# Design review: a minibinder against a SnoaL-like domain

Target, from a bacterial SnoaL-like domain-containing protein: MSLENCAHRLALQDLLATYAAAVDERDRERYSHCFTDDVEVVGFGDQTHFGRSNWVEYVWTALGNYDSTQHLLGSQLATIDGKRASARTDVQALHVLAGSEEKFTLWATYLSDMILTEHGWKICRHELVVRASQSH

Starting design, a 91-residue minibinder: SNNDPRLRREAERLLRRAKRRLKRLMKEFGINPVYPEAGALMVALAKIGQAIRDGIDFRKSIRLAKKVLRDLDKFEKELERRRRERERRRR

Computed backbone of the complex, before any changes:
């Protein structure tokens, strides 16, 4: 594995870690910078989300339901082909419901496609595959 | 009175009904708990549950649970409408 390829692998890991941290810290601008303008997102309900603005607005509307979240990421499996990459990242996401002590946890996998831009790797397609959820 | 054990049982019954119905709705339409409308309903139910545990105003909890059941009716109709619209576009 070349030093350049190692750097790309680390950058892809950092991209998903930034995604998770930005959501949990409610940092809308930092979260928005994870995506291309024309990102496509599927698996978050019954609709496909097209475009960064639409997707970020959807996420921020949903985040209003929670006093806090924690998106704990698992190891990433990624493949890199030139300026394109695909990654599989497991997530366990704790959600604390607003105004209560009630919680639920989501077990899922992110399936993401990325492109290398002048500003680094960005997510151009993002899919949530739900494995389980549990209220507690 | 607001502290009547019968009222507590009624509030609890309505809350359980609403929780089960939300779970079935999410399963039928393939939506997950992070969907904004589903999350908002979950928050409403959580607040009602807390009020019942705290012994606060069972009549209000009954009214709020009935409102959540009506909101579930509206949400289901909207989800059905969206499903029919997607099917029309695919023809």
């Amino acid at each position: 594995m070349s030093l350049e390829n190692c750097a790309h692998r680390l950058a892809l890991q950092d991209l998903l870690a930034t995604y998770a941290a930005a959501v949990d810290e409610r940092d809308r601008e930092r979260y928005s910078h994870c995506f291309t303008d024309d990102v496509e997102v599927v698996g978050f309900g019954d609709q496909t989300h097209f475009g960064r603005s639409n997707w970020v607005e959807y996420v921020w509307t949903a985040l209003g339901n929670y006093d806090s979240t924690q998106h704990l990421l698992g190891s990433q499996l990624a493949t890199i082909d030139g300026k394109r990459a695909s990654a599989r990242t497991d997530v366990q996401a704790l959600h604390v419901l607003a105004g209560s002590e009630e919680k639920f946890t989501l077990w899922a996998t992110y399936l993401s496609d990325m492109i290398l831009t002048e500003h680094g790797w960005k997510i151009c397609r993002h899919e949530l595959v739900v494995r389980a959820s549990q209220s507690h | 009175s607001n502290n009547d054990p019968r009222l507590r049982r009624e509030a609890e019954r309505l809350l359980r009904r609403a929780k089960r119905r939300l779970k079935r709705l999410m399963k039928e339409f393939g939506i997950n708990p992070v969907y904004p409308e589903a999350g908002a309903l979950m928050v409403a139910l959580a607040k009602i549950g807390q009020a019942i545990r705290d012994g606060i105003d069972f009549r209000k909890s009954i009214r709020l649970a009935k409102k959540v059941l009506r909101d579930l009716d509206k949400f289901e109709k909207e989800l059905e409408r969206r499903r029919r619209e997607r099917e029309r576009r695919r023809r």

The site combines a largely hydrophobic strand surface (target H95, L97, F104, V130), a helix and its adjoining loop (Y58 to Y66), and a glycine-rich loop (G43 to D46). The binder meets it mainly through the loop after its first helix and one face of its second helix. Binder K19 and R53 form salt bridges with target E102, and binder R86 forms one with target D46.

All structures and effects on binding described here are computed, not measured. Each mutant is built on, and compared with, the running best.

## G30F/A46Y

G30F/A46Y is disfavored by the calculation. In the binder's second helix, A46 fits against target L97 and E102, whereas tyrosine keeps only E102. Binder F30, like the loop glycine it replaces, finds no steady partner. The salt bridge from binder K19 disappears, as do the contacts of binder N32 with target G43 and binder M42 with target F104. The tyrosine may be too bulky, but the mutations cannot be separated.

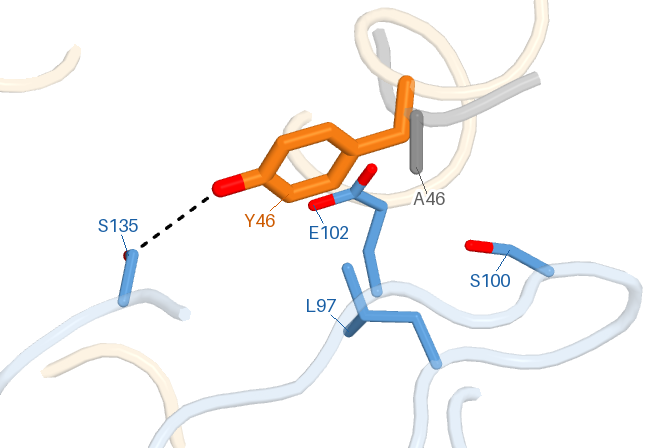
A46Y with target L97, S100, E102 and S135, showing the old side chain in gray, the new one in orange and target residues in blue. Here and below, any dashes link polar atoms that lie close in one sampled model; the description keeps to bonds found in a majority of the models.

## Y35S

Y35S brings a predicted gain and becomes the running best. The binder's loop tyrosine lies against target G45 and Y58 and hydrogen-bonds to D46, while serine only grazes target F44, Y58 and N65. The backbone hydrogen bond from binder P33 to target Y66 also goes. These lost contacts do not explain the gain; possibly a small residue lets the loop settle with less strain.

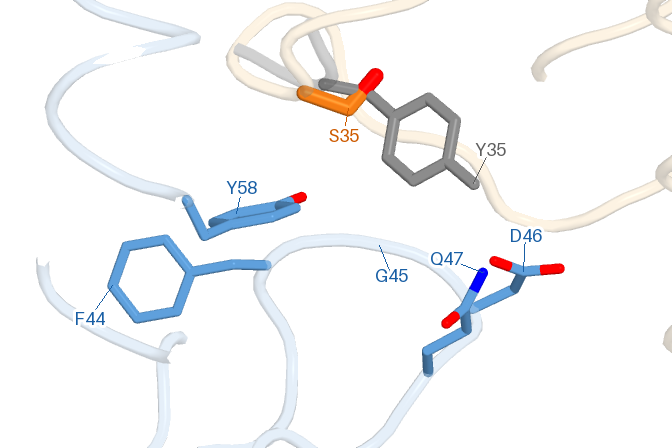
Y35S beside target F44, G45, D46, Q47 and Y58.

## M42R

M42R is predicted to be harmful and is not kept. Methionine in the binder's second helix covers target L97 and F104, while arginine retains only F104. Binder N32 trades target V130 for F44, and binder I31 and V43 lose target D46 and A98, respectively. In this setting, a charged side chain seems a poorer match for the hydrophobic patch.

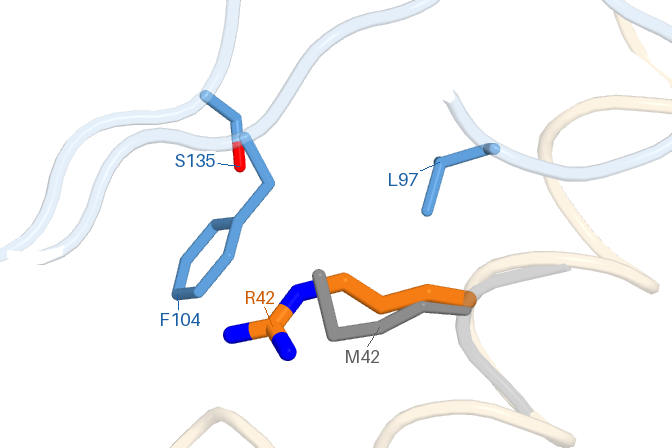
M42R with target L97, F104 and S135.

## A46T/L79G

A46T/L79G gives a large predicted loss. Binder T46 stays against target E102 and adds a hydrogen bond to it, while G79 gives up leucine's faint contact with target D46. Binder I31, N32 and V43 again lose target D46, V130 and A98. Glycine may destabilize the third helix, and branched threonine may sit poorly in the second; either could be responsible.

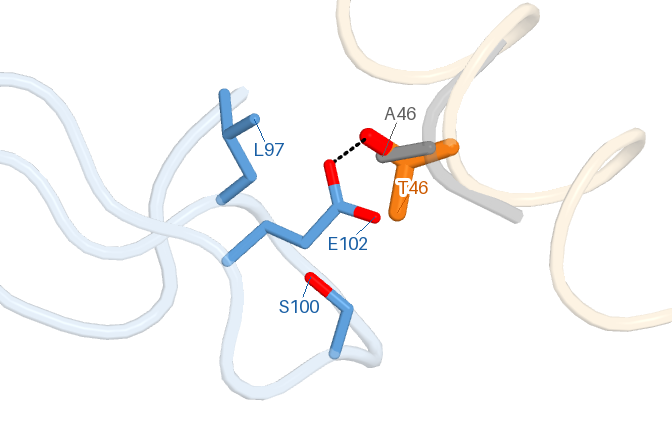
A46T near target L97, S100 and E102.

## E12R

The calculation is indifferent to E12R, and the running best stands. Neither side chain at this position in the binder's first helix makes steady contact with the target, which probably explains why the charge can be reversed.

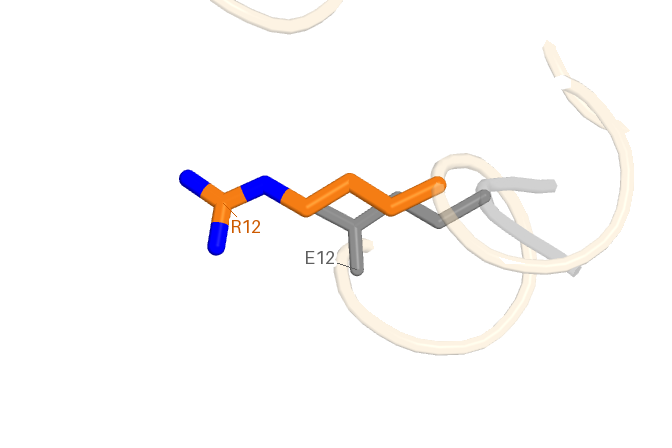
E12R, with no target residue near enough to draw.

## M42I/R86K

M42I/R86K is strongly disfavored by the calculation. Binder I42 keeps target L97 but loses F104. In the third helix, binder K86 preserves the hydrogen bond to the backbone of target D46 but not the salt bridge. Isoleucine may lack the reach to span the hydrophobic patch, although this mutant alone cannot assign the blame.

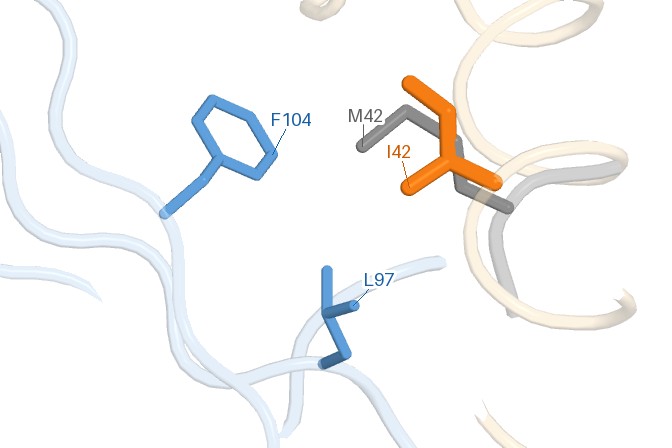
M42I with target L97 and F104.

## P33V/R86K

P33V/R86K is predicted to be harmless, with no gain to carry forward. Binder P33 rests on target F104 and L106, and valine on F104 and S133. Binder V34 loses target H95 and F104, while the backbone of binder A40 gains a hydrogen bond to target N65. Binder K86 has no steady partner here. Unless valine compensates for it, this points to M42I as the main cause of the previous loss.

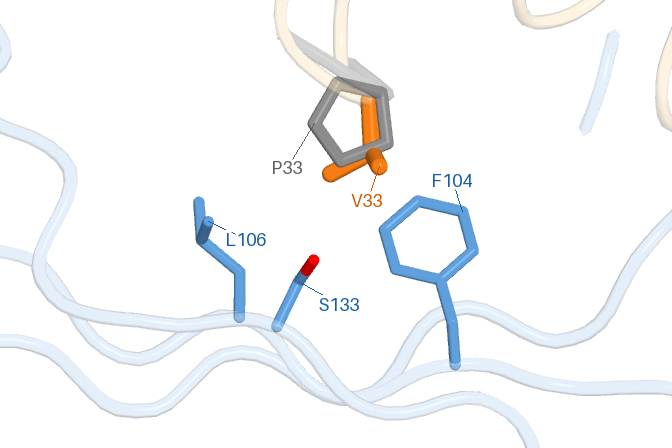
P33V against target F104, L106 and S133.

## I31S/M42R

The calculation favors I31S/M42R, and both mutations join the running best. Binder I31 leans on target D46, whereas serine only brushes G45 and D46. Binder R42 again keeps target F104 without L97. The loop's contacts shift: binder N32 leaves target G43 and V130 to hydrogen-bond with Y58, and binder P33 reaches V130. Binder R82 also gains a hydrogen bond to target Q47.

Since M42R alone is a predicted loss on the same background, I31S makes the difference, perhaps by freeing the loop to reposition. Whether arginine is useful beside it is untested.

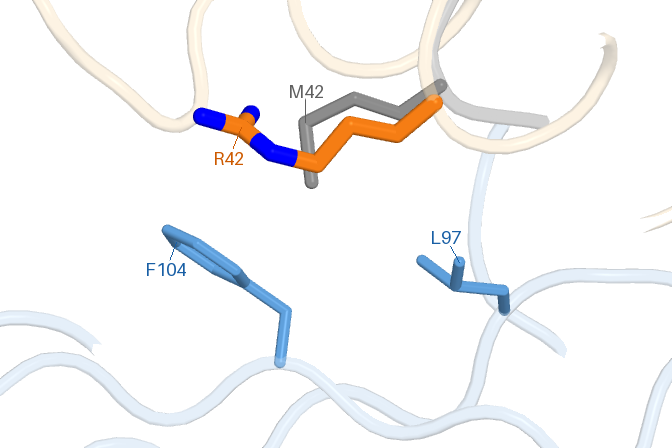
M42R in the double mutant, with target L97 and F104.

## G39P

G39P is predicted to be very harmful. Binder G39 lies in the second helix, in light contact with target N65 and Y66. The mutant cannot be placed reliably on the target, so there are no new contacts to interpret. Proline may distort the helix or crowd a close approach.

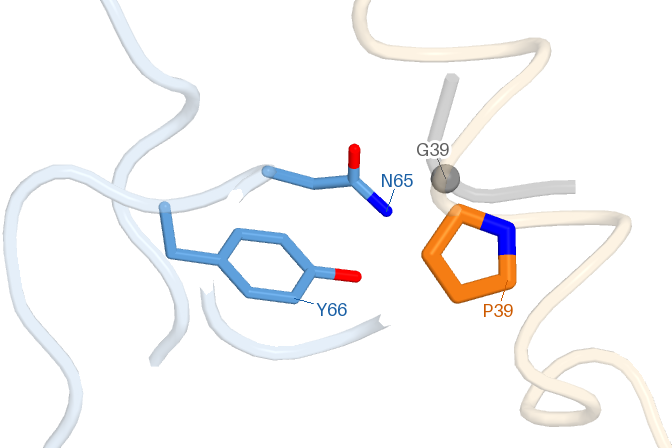
G39P near target N65 and Y66.

## R86V

R86V leaves predicted binding about the same and is not adopted. Binder R86 lies against target D46 and hydrogen-bonds to its backbone, while valine hardly reaches it. This contact from the third helix appears dispensable.

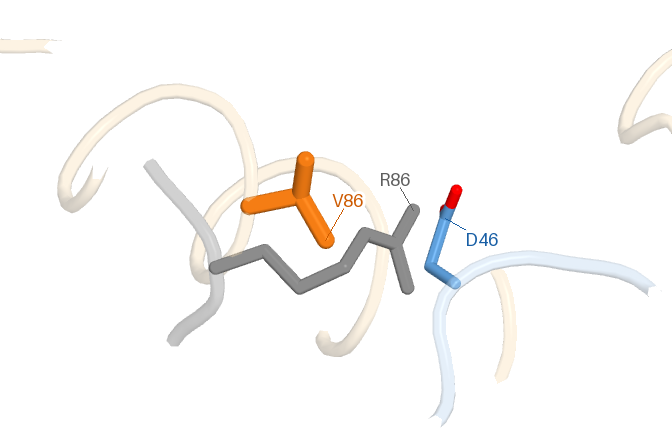
R86V beside target D46.

## P36V

P36V produces a predicted loss. At the start of the binder's second helix, proline nestles against target Y58, T61 and A62, with a backbone hydrogen bond to N65. Valine keeps all of these and adds a backbone bond to target Y58, while binder N32 loses its own bond to Y58. The contacts offer no clear explanation; proline's rigidity may help define the turn from loop into helix.

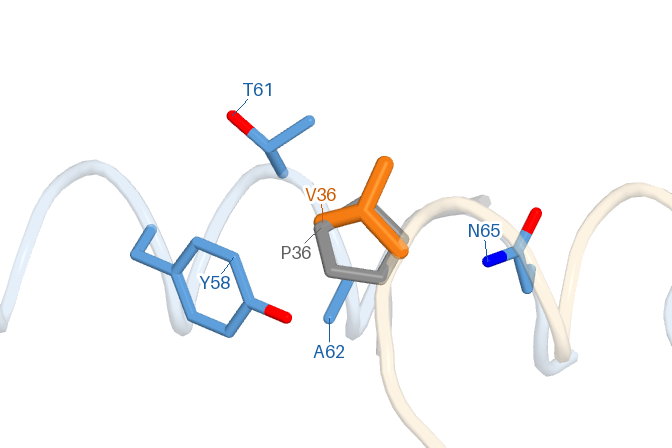
P36V against target Y58, T61, A62 and N65.

## G30R/P33L

G30R/P33L is predicted to be helpful, and the pair is carried forward. Binder G30 only skims target G45 and D46, but arginine lies along target V130 and hydrogen-bonds to the backbones of V130 and R131. Binder L33 keeps proline's contacts with target F104 and V130 and extends to L106 and S133.

Binder S31 now hydrogen-bonds to the backbone of target G45, although binder N32 loses target Y58 and binder V34 loses target H95 and F104. Fuller coverage of the hydrophobic strands and the new hydrogen bonds are both plausible causes.

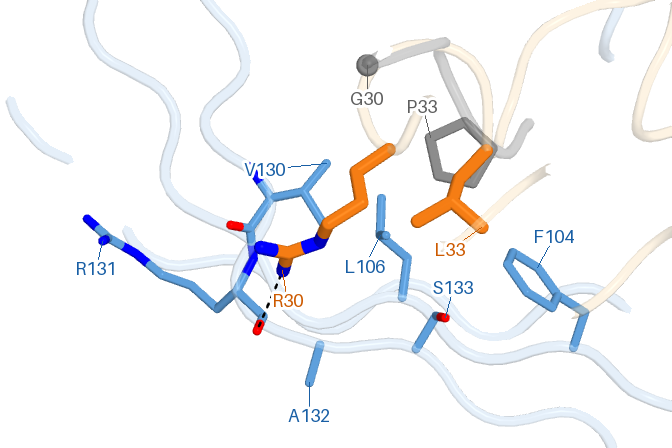
P33L and G30R with target F104, L106, V130, R131, A132 and S133.

## R30Q/R86M

R30Q/R86M is neutral in the calculation and is not kept. Binder Q30 stays on target V130 without arginine's hydrogen bonds, and binder M86 touches target D46 without a salt bridge. Binder S31 and N32 gain hydrogen bonds to D46, while binder R53 loses its bridge to target E102. Either the changes offset each other or neither replaced arginine contributes much.

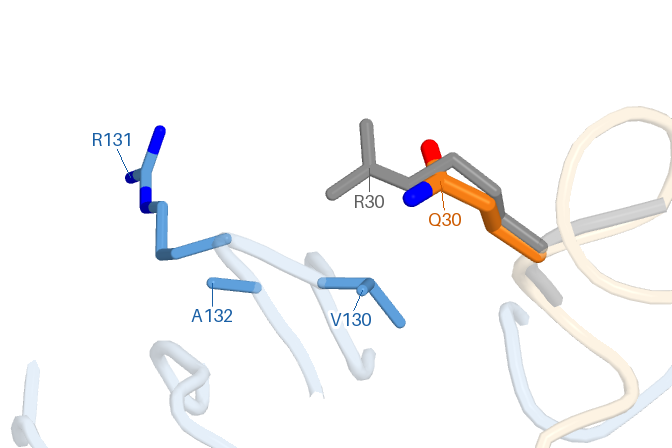
R30Q with target V130, R131 and A132.

## G39N/V43T

A large predicted loss follows from G39N/V43T. Binder N39 presses on target N65 and Y66, which glycine only approaches, and hydrogen-bonds to Y66. Binder T43 keeps target A98 but exchanges valine's packing against N65 for a hydrogen bond to its backbone.

Meanwhile, binder P36 and A40 lose their backbone bonds to target N65, and P36 loses target A62. Added bulk at 39 may push the helix out of place, which would fit G39P, but V43T could share the blame.

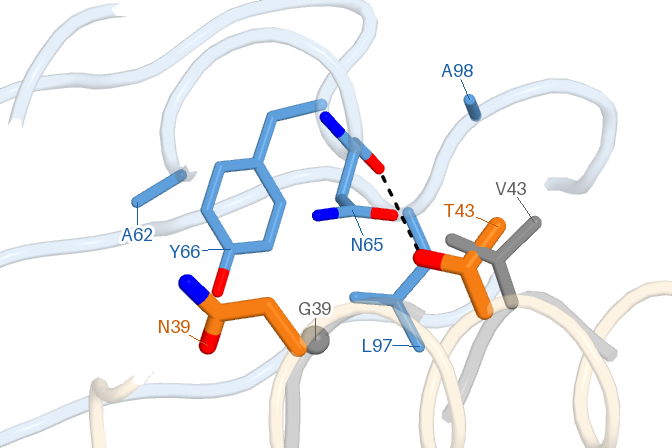
V43T and G39N with target A62, N65, Y66, L97 and A98.

## R30A

R30A is predicted to be harmless, leaving the running best unchanged. Alanine gives up the hydrogen bonds to target V130 and R131 and scarcely meets V130. The binder's arginine side chain therefore seems unnecessary. The earlier gain more likely comes from P33L, though replacing glycine at 30 may matter too.

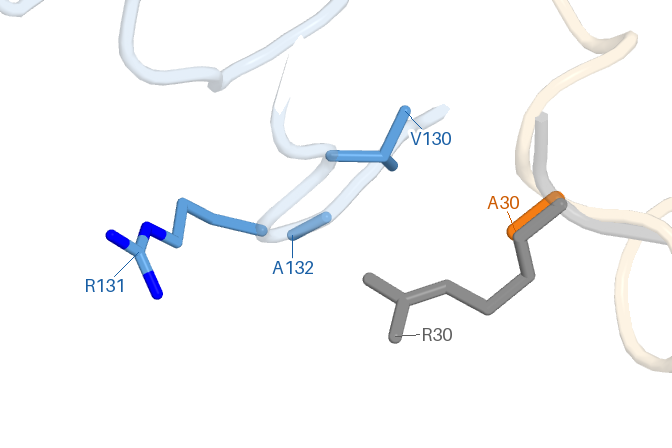
R30A near target V130, R131 and A132.

## R8E/R30P

R8E/R30P makes little predicted difference and is not retained. Binder position 8, in the first helix, has no steady target contact before or after. Binder P30 loses arginine's hydrogen bonds and only grazes target V130, while binder S31 gains contact with target G43 and a hydrogen bond to D46. Position 30 again looks permissive.

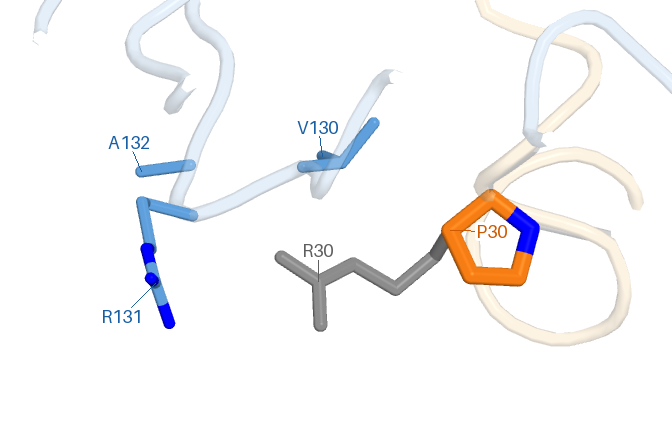
R30P beside target V130, R131 and A132.

## S31Y/S35V

The calculation strongly disfavors S31Y/S35V. Binder Y31 lies against target G45 and D46 and hydrogen-bonds to D46, but loses serine's bonds to the G45 backbone. Binder V35, like serine, makes only glancing contacts, now with target F44, G45 and Y58. Binder R30 also leaves target V130 and R131, though R30A suggests that this alone costs little. Larger side chains may displace the loop, in line with the earlier gains from serine, but neither mutation is isolated.

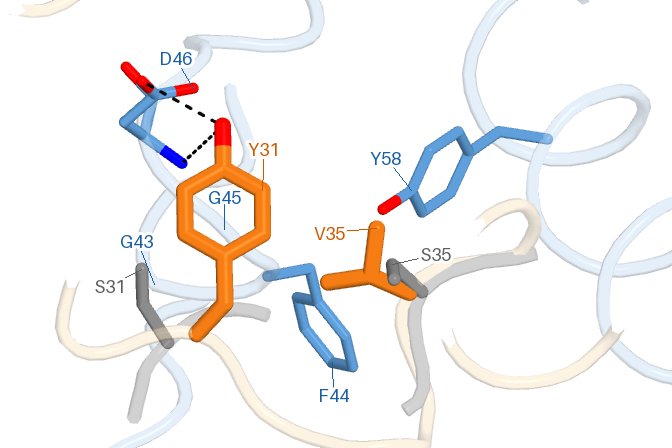
S31Y and S35V with target G43, F44, G45, D46 and Y58.

## G30R/I31S/P33L/Y35S/M42R

The overall best design carries G30R/I31S/P33L/Y35S/M42R. It shows a large predicted gain over the start, and its interface is modelled with confidence.

Final sequence: SNNDPRLRREAERLLRRAKRRLKRLMKEFRSNLVSPEAGALRVALAKIGQAIRDGIDFRKSIRLAKKVLRDLDKFEKELERRRRERERRRR

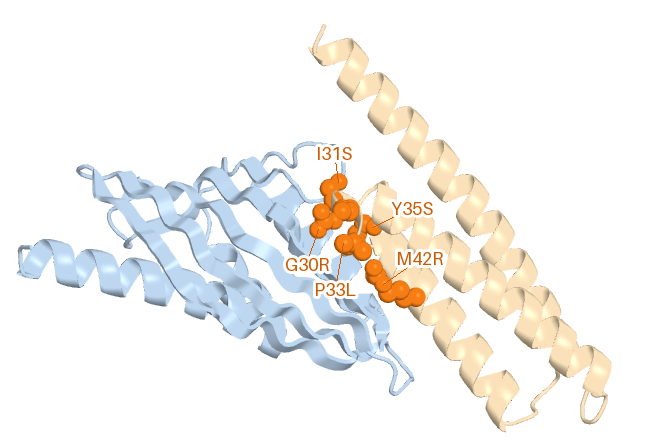
The final complex, with the target in pale blue, the binder in pale orange and side chains that differ from the start as orange spheres.

## What this target wants from a binder

The predictions favor a binder loop that is hydrophobic toward the target's strands and small toward its glycine-rich loop. Binder L33 covers target F104, L106, V130 and S133, and binder V34 meets target F44. Serine suits binder 31, where it bonds to the backbone of target G45, and also binder 35, where it makes little contact.

In the second helix, they favor proline at binder 36 against target Y58, T61 and A62, and glycine at 39, which probably leaves room for the backbones of binder P36 and A40 to bond to target N65. Binder 42 appears to need a long side chain that reaches target F104. Arginine there also contacts target L97 and hydrogen-bonds to Y66 in the final model, but is favored only together with I31S. Binder V43, against target N65 and A98, and binder A46, against target E102, are worth keeping, although their replacements appear only in double mutants.

The predictions argue against bulk at binder 31 and 35, proline at 39, and probably asparagine at 39 or a short, branched residue at 42. Binder 30 and 86 tolerate varied side chains despite their polar contacts in the model. At this site, an extra hydrogen bond or salt bridge is by itself a poor guide to a predicted gain.